A nanobody against a plasmid stabilization protein, swap by swap

The target, a plasmid stabilization protein from Pseudomonadota: MTRIELAPAFVEDFDRILDHLARHEVENPGQRLGEIIAAVEILEQNPLIGRPVANSKRELVIGRRSHGYVALYRYVHEIDTVFVLAIRSRREAGYSERDSAG

The starting nanobody: EVQLVESGGGLVQPGGSLRLSCAASGSFKNVLLEAWYRQAPGKGRELVAGILSGRLQLYADSVKGRFTISRDNAKNTLYLQMNSLRPEDTAVYYCAFVFDLEAYNEDGGYWGQGTLVTVSS

A model of the two together, with the target as the first chain:
């Protein structure tokens, strides 16, 4: 089964998203978190599911438009490993160049 | 309902070790994230380590390789083993459990009251 590695930049992004959810600014924060977790788990079964972007990276869209996220990742087939590099809400889509430097 | 109680904090010298415990009461088979956060004086809260869906471990860059998160299912207890402690690790440490709570709980997670870790000569 394909391995998932969560990069430090993803962990920082994830914490920011959790902080946003914890402030009770959104409905059903647990459901939102569940969507992110489910999307990361999909990559174990379907590492090529995201659309290709520059520098051998891929984007996976998570959730509905107004409440969704985009995950940036790279699949390295030689070691059958997905490196999840960043995650942003769709409103801040466009990934920081610093966040993608993984 | 879930109730979280942290313990294991204290004063330790640089290079020392501590193990934090977070005892959870209640059923939590559907926990999405079990996590340790910390908050240093005058700073915001940061995620230190977590377990996603009971299997995917994550660590902040500042603690990777020094801290280990684990869980004892029989005791319903989440642990944080902290080795090679540094003064910048000084903070109040909190555990948090985030559930998929559609039918029974509208909150996204539960927090403990925190345990203080001080790393100082």
């Amino acid at each position: 089964m394909t391995r998932i590695e969560l990069a430090p930049a993803f962990v920082e992004d994830f914490d920011r998203i959790l902080d946003h959810l914890a402030r009770h600014e959104v409905e059903n924060p647990g459901q939102r978190l569940g969507e992110i977790i489910a999307a990361v788990e999909i990559l174990e079964q379907n590492p090529l599911i995201g659309r290709p972007v520059a520098n051998s990276k891929r984007e996976l869209v998570i959730g509905r438009r107004s409440h969704g996220y985009v995950a940036l990742y790279r699949y390295v087939h030689e070691i059958d490993t997905v490196f999840v590099l960043a995650i942003r809400s769709r409103r801040e889509a466009g990934y920081s160049e610093r966040d993608s430097a993984g | 309902e879930v109730q979280l109680v942290e313990s294991g904090g204290g004063l330790v010298q640089p290079g020392g070790s501590l193990r934090l415990s977070c005892a959870a009461s209640g059923s939590f088979k559907n926990v999405l994230l079990e996590a340790w956060y910390r908050q240093a004086p005058g700073k915001g809260r940061e995620l230190v380590a977590g377990i996603l869906s009971g299997r995917l471990q994550l660590y902040a860059d500042s603690v990777k390789g020094r801290f280990t998160i684990s869980r004892d299912n029989a005791k319903n207890t989440l642990y944080l083993q902290m080795n090679s402690l540094r003064p910048e690790d000084t903070a109040v440490y909190y555990c948090a459990f985030v559930f998929d709570l559609e039918a029974y709980n509208e909150d996204g997670g539960y927090w403990g009251q925190g345990t203080l870790v001080t790393v100082s000569s």

The site was mostly helical, with a hydrophobic stretch running from the target's Leu6, Val11 and Phe14 to Leu33 and Ile37, bordered by acidic residues. The binder's CDR1 Leu32 lay against target Gly30, Leu33 and Ile37. In CDR2, Leu52 covered target Phe14 and Ile37, Leu58 covered Leu6 and Val11, and Arg55 formed salt bridges with Glu41 and Glu44. The framework rested on target Pro8, Val11 and Asp15, and its Arg45 paired with target Asp19.

All structures and outcomes here were computed, and none was checked by experiment. Every swap was in the binder, numbered sequentially along its chain, and each variant was built on and compared with the running best, initially the starting nanobody.

With p.Val98Leu in CDR3, the complex was predicted to be about as stable as before. The valine had only grazed target Leu33, and the leucine held no steady contact. The binder's Leu101 and Tyr104 settled against target Gly30 and Pro29, respectively, without a net benefit, and the swap was set aside.

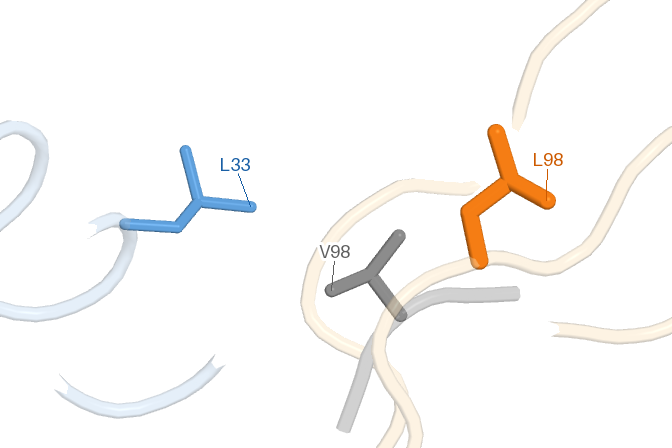
The p.Val98Leu swap beside target Leu33, with the old side chain gray, the new one orange and target residues blue. Throughout, dashed lines are the polar contacts of just the one model drawn; the text goes by what most predictions agree on, which may be fewer bonds.

In the model, p.Leu52Asn, p.Ser53Gly, p.Arg55Lys and p.Leu58Glu together appeared to leave the binder worse at binding. It could not be placed reliably on the target. Lysine preserved the charge at 55, but both leucines on the hydrophobic stretch had become polar, and burying polar groups without partners is costly. That was a plausible cause, though no swap was tested separately.

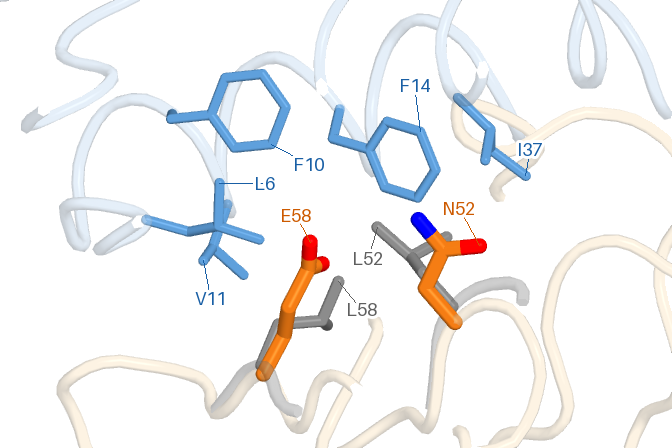
The p.Leu58Glu and p.Leu52Asn swaps, overlaid on the earlier pose, near target Leu6, Val11, Phe14 and Ile37.

The model estimated that p.Gly109Gln did not appreciably change binding. The CDR3 glycine had no lasting contact, and the glutamine merely brushed target Ala22. The starting design remained the running best.

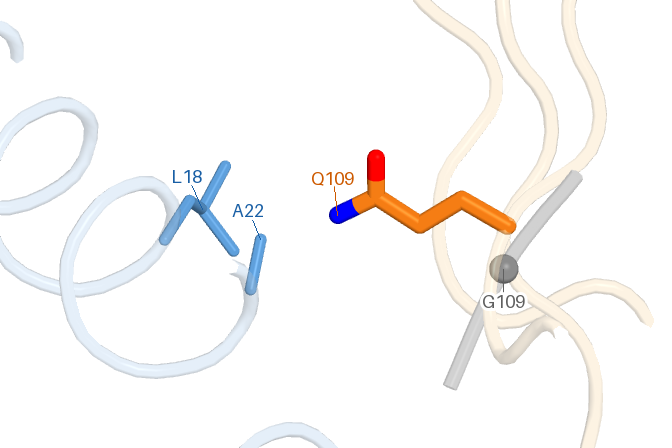
The p.Gly109Gln swap near target Leu18 and Ala22.

Carrying p.Leu56Lys, p.Val98His, p.Asp107Asn and p.Gly108Arg, the binder was expected to attach less firmly. No dependable binding arrangement emerged. Leu56 and Val98 had lightly touched nonpolar target residues (Ile4 and Val40 for the former, Leu33 for the latter), while 107 and 108 had no steady partners. Polar or charged groups may have suited those surfaces poorly.

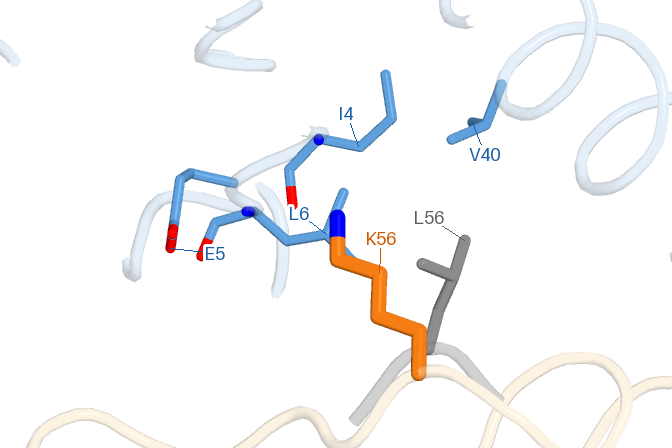
The p.Leu56Lys swap, overlaid on the earlier pose, near target Ile4, Glu5, Leu6 and Val40.

Once the binder acquired p.Leu56Ile, p.Gln57Thr, p.Tyr104Asp and p.Gly108Tyr, the complex was predicted to be more stable. Ile56 packed against target Ile4 and Leu6, where leucine had made only glancing contact with Ile4 and Val40. Tyr108 laid its ring on target Leu21, Ala22 and Pro29, a patch the glycine had left unused, and the binder's Leu32 added target Gly34. Position 57 still just skimmed target Leu6, and 104 stayed unengaged. The added nonpolar packing seemed the likeliest explanation, but the credit belonged to the set, which became the running best.

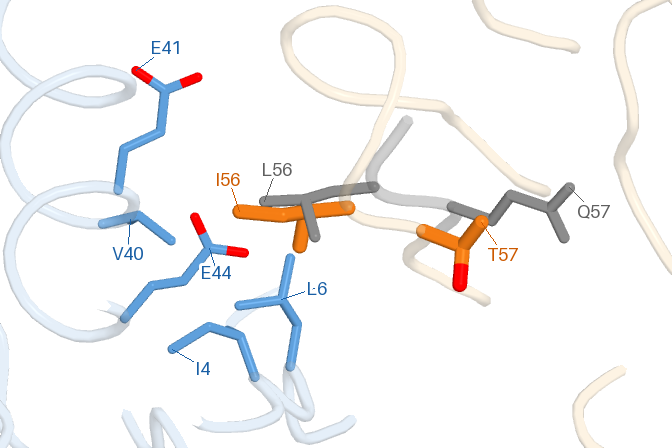
The p.Leu56Ile and p.Gln57Thr swaps with target Ile4, Leu6, Val40, Glu41 and Glu44.

In the model, p.Ser53Asn appeared to make the nanobody a better binder. Serine had been hydrogen bonding to target Glu41. Asparagine kept that bond and also packed against Glu41 and Ile37, so the larger side chain probably filled space while still offering the carboxylate a donor. The swap was carried forward.

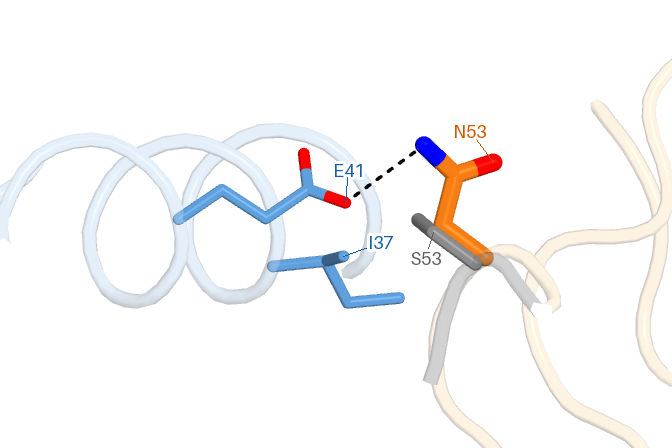
The p.Ser53Asn swap beside target Ile37 and Glu41.

The model estimated that p.Arg55Gln, p.Tyr59Phe, p.Leu101Ile and p.Tyr108Leu sharply diminished binding. It gave no trustworthy placement. Glutamine could not reproduce the arginine's salt bridges to target Glu41 and Glu44, and the ring covering target Leu21, Pro29 and Gly30 was gone too. The changes at 59, which had grazed target Val11, and 101, which had rested on Pro29 and Gly30, were chemically milder.

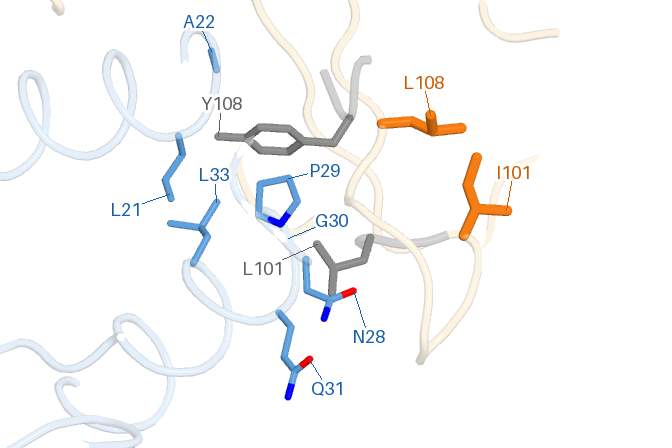
The p.Tyr108Leu and p.Leu101Ile swaps, overlaid on the earlier pose, near target Leu21, Ala22, Pro29 and Gly30.

Carrying p.Leu101Val, the binder was expected to attach about as firmly. The shorter valine gave up the leucine's packing on target Pro29 and Gly30, retaining only a light touch on Gly30. That packing evidently counted for little, and the running best kept its leucine.

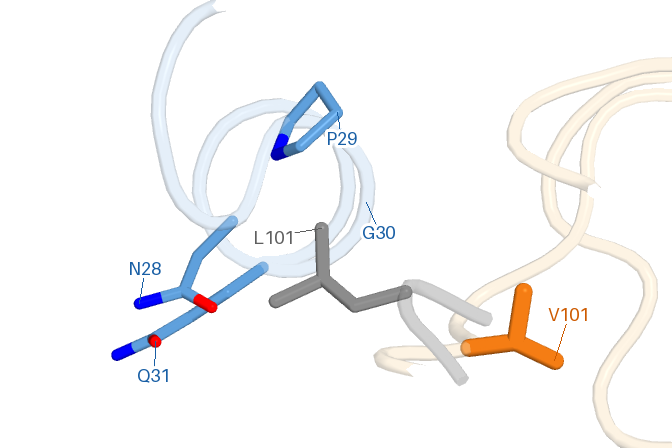
The p.Leu101Val swap beside target Asn28, Pro29, Gly30 and Gln31.

With p.Arg55Asp, p.Phe99Pro, p.Leu101Tyr and p.Tyr108Glu, the complex was predicted to be far less stable. The binder found no convincing position. Aspartate at 55 would have faced the target's Glu41 and Glu44 with a like charge, and glutamate at 108 would have brought a charge to a nonpolar patch. Proline at 99, where phenylalanine had only brushed target Gly30, might also have constrained CDR3.

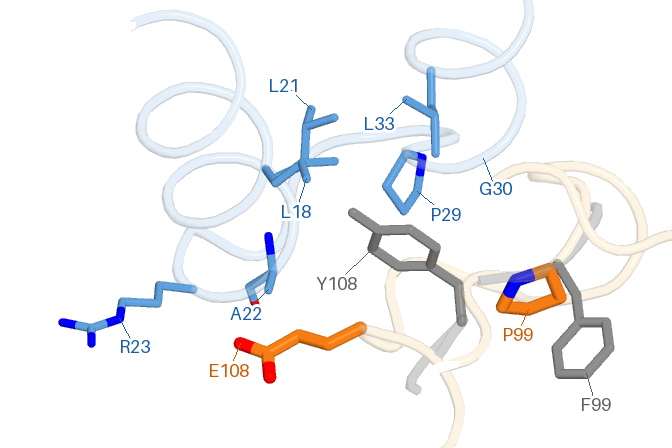
The p.Tyr108Glu and p.Phe99Pro swaps, overlaid on the earlier pose, near target Leu21, Ala22, Pro29, Gly30 and Leu33.

In the model, p.Leu32Asn, p.Asn53Tyr, p.Phe99Leu and p.Leu101Ile appeared to leave the binder much worse at binding. Its placement became uncertain. Leu32 had fitted against target Gly30, Leu33, Gly34 and Ile37, where the glycines let a side chain approach the helix closely. Asparagine was probably too polar for that surface, and tyrosine may have been too bulky to preserve the bond from 53 to target Glu41.

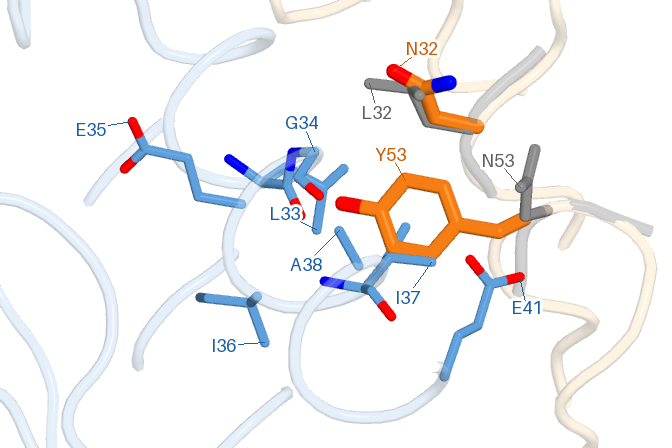
The p.Asn53Tyr and p.Leu32Asn swaps, overlaid on the earlier pose, near target Leu33, Gly34, Ile37 and Glu41.

The model estimated that p.Leu32Lys, p.Leu33Phe, p.Leu58Lys and p.Leu101Ser greatly weakened binding. Again there was no reliable complex to inspect. The lysines replaced leucines that had sat on hydrophobic surface, at 32 around target Leu33 and Ile37 and at 58 on Leu6, Val11 and Phe14. The binder's own Leu33, previously against target Phe14 and Leu18, also grew bulkier. Positive charge was apparently no general advantage, despite the acidic residues nearby.

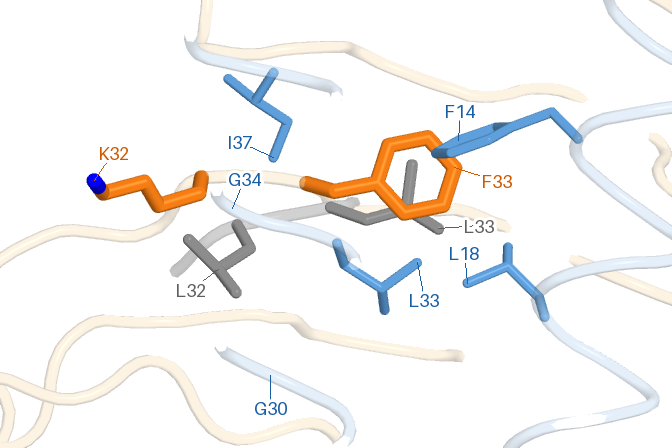
The p.Leu32Lys and p.Leu33Phe swaps near target Phe14, Leu18, Gly30, Leu33, Gly34 and Ile37.

Carrying p.Arg55Gln alone, the binder was expected to attach far less firmly. This one change removed the charge that had paired with target Glu41 and Glu44, and the model could no longer settle on a pose. Glutamine can donate hydrogen bonds, but it is neutral and shorter than arginine, so the salt bridges looked like an anchor for the interface. Their loss could by itself have accounted for the earlier variant containing this swap.

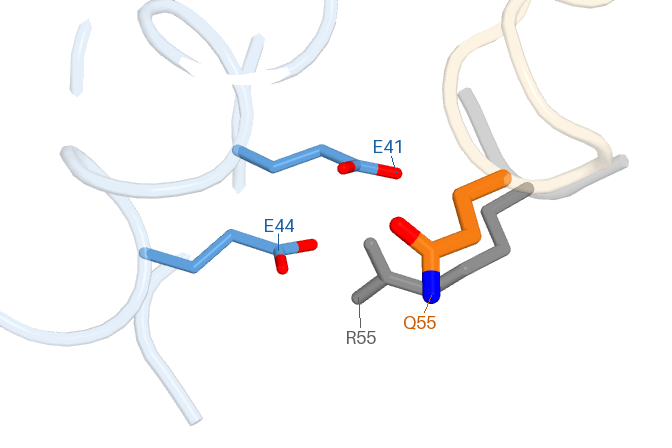
The p.Arg55Gln swap, overlaid on the earlier pose, facing target Glu41 and Glu44.

With p.Arg55Asp, p.Thr57Lys, p.Leu101Tyr and p.Tyr108Thr, the predicted complex was much less stable. No credible pose survived. Reversing the charge opposite target Glu41 and Glu44 was the leading suspect, although threonine at 108 would also have covered less of target Leu21, Pro29 and Gly30 than tyrosine had.

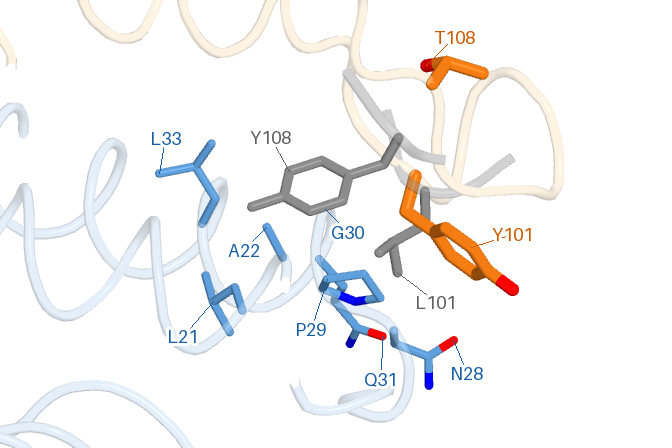
The p.Tyr108Thr and p.Leu101Tyr swaps, overlaid on the earlier pose, near target Leu21, Ala22, Pro29 and Gly30.

In the model, p.Gly109Gln, tried now on the current running best, appeared to improve binding. As before, glutamine only grazed target Ala22 where glycine had no steady contact, so the contacts did not explain the gain. The same swap had been neutral in the starting design. Perhaps a less flexible backbone helped once Tyr108 sat next door. It joined the running best.

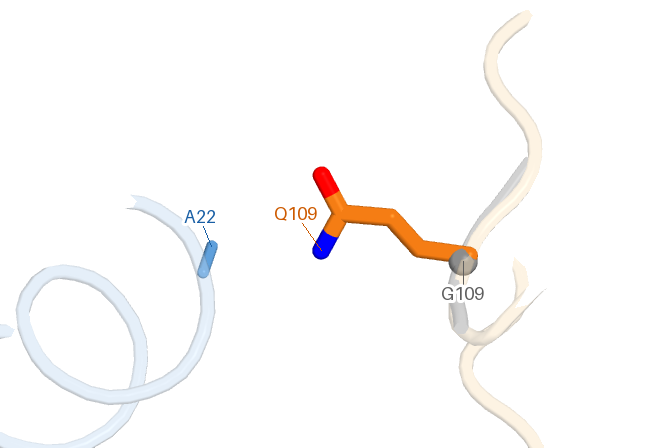
The p.Gly109Gln swap beside target Ala22.

The model estimated that p.Leu101Tyr left binding essentially unchanged. Leucine had been resting on target Pro29, and tyrosine made no persistent contact. As with valine, giving up this packing cost little, which suggested a tolerant position at the rim. The swap was not kept.

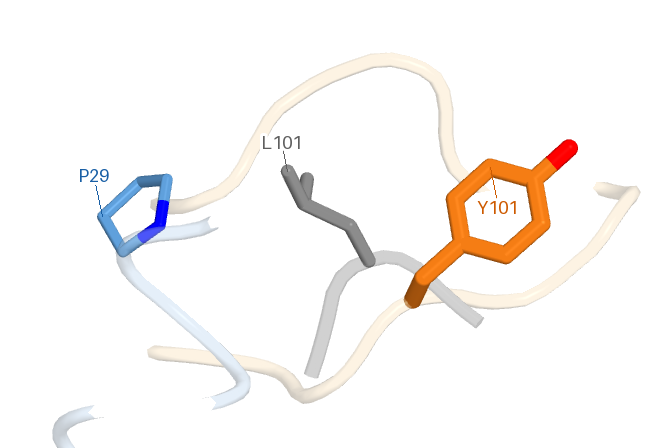
The p.Leu101Tyr swap near target Pro29.

Carrying p.Leu32Phe, p.Leu52Asp, p.Tyr59Lys and p.Tyr108Phe, the binder was expected to hold on much more weakly. It could not be positioned with confidence. Aspartate at 52 would have put a charge against target Phe14 and Ile37, and a ring at 32 may have crowded the helix at target Gly30 and Gly34. In that company, little could be learned about removing the hydroxyl from Tyr108.

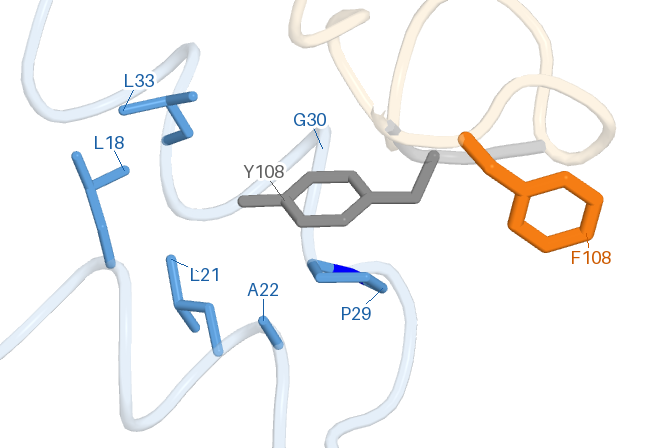
The p.Tyr108Phe swap, overlaid on the earlier pose, near target Leu21, Pro29, Gly30 and Leu33.

With p.Lys29Ser in CDR1, the complex was predicted to be about equally stable. Neither side chain engaged the target steadily, which fitted the result, and the running best stood.

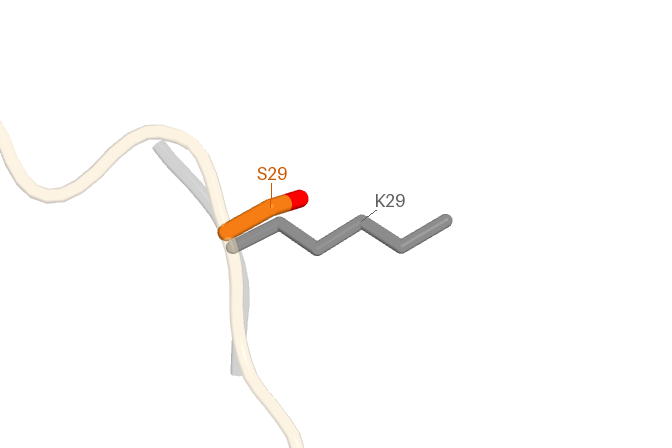
The p.Lys29Ser swap, with no target residue close enough to be drawn.

In the model, p.Leu52Ile, p.Asn53Asp, p.Leu58Thr and p.Tyr59Arg appeared to leave the binder far worse at binding. No well-defined complex formed. Aspartate at 53 traded a hydrogen-bond donor for a negative charge beside target Glu41, while threonine at 58 offered less nonpolar surface to target Leu6, Val11 and Phe14. Either could have mattered, as could the altered shape at 52 or the new charge at 59.

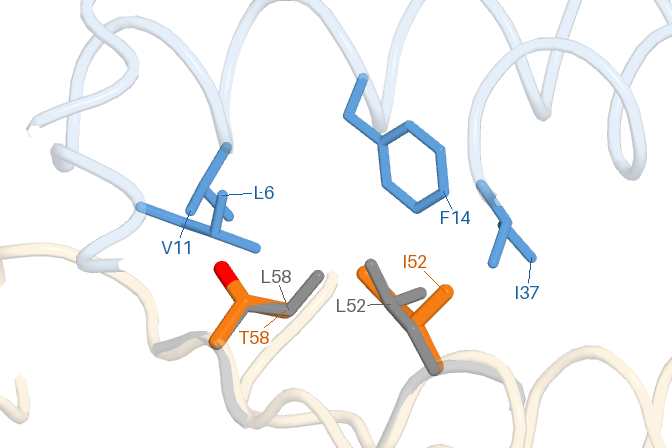
The p.Leu52Ile and p.Leu58Thr swaps, overlaid on the earlier pose, near target Leu6, Val11, Phe14 and Ile37.

The model estimated that p.Lys29Ser, p.Leu58Ile, p.Tyr59Phe and p.Val98Leu together boosted binding. Each kept much the same contacts as its predecessor: Ile58 on target Leu6, Val11 and Phe14, Phe59 lightly on Val11, Leu98 on target Leu33, and Ser29 with none. The binder's Tyr108 gained target Leu33, while Asn53 lost its packing on target Ile37 and Ile56 lost Leu6. A subtly better hydrophobic fit was possible, but the contacts gave no clear reason. The swaps at 29 and 98 had each been neutral alone, the latter in the starting design. All four were kept.

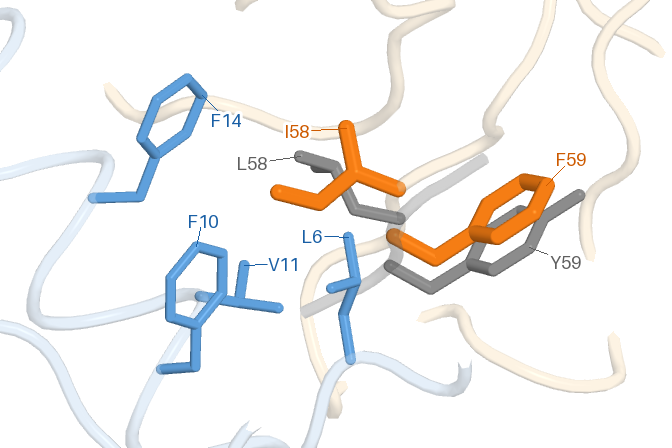
The p.Leu58Ile and p.Tyr59Phe swaps with target Leu6, Phe10, Val11 and Phe14.

That variant was the best overall, with a confidently modelled interface and far better predicted binding than the start. Its sequence was: EVQLVESGGGLVQPGGSLRLSCAASGSFSNVLLEAWYRQAPGKGRELVAGILNGRITIFADSVKGRFTISRDNAKNTLYLQMNSLRPEDTAVYYCAFLFDLEADNEDYQYWGQGTLVTVSS

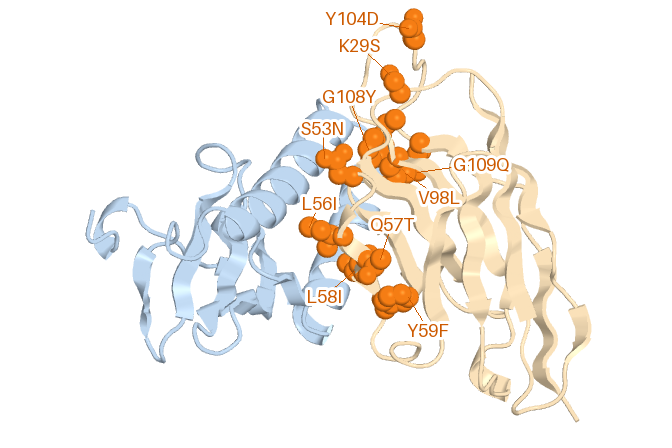
The whole final complex, with the target pale blue, the binder pale orange and side chains that differ from the start as orange spheres.

The predictions favored a binder that met the target's Glu41 and Glu44 with Arg55, backed by a neutral hydrogen-bond donor, Asn53, at Glu41. Across the hydrophobic stretch they favored aliphatic side chains: the binder's Leu32 on target Gly30, Leu33 and Gly34, its Leu33 on Leu18, Leu52 on Ile37, Ile58 on Leu6, Val11 and Phe14, and Leu98 on target Leu33. Tyr108 extended that cover over target Leu21, Pro29, Gly30 and Leu33, and Ile56 ended up against Glu41. Gln109 helped only in the later background. The framework added Leu47 on target Asp15, Asp61 on Pro8 and a salt bridge from Lys64 to Glu5, while binder positions 29 and 101 tolerated change.

The clearest thing to avoid, by these predictions, was losing the positive charge at 55. They also argued against acidic residues facing the target's glutamates and against polar or charged residues at 32, 52, 58 and 108, although those warnings rested on variants with several swaps at once.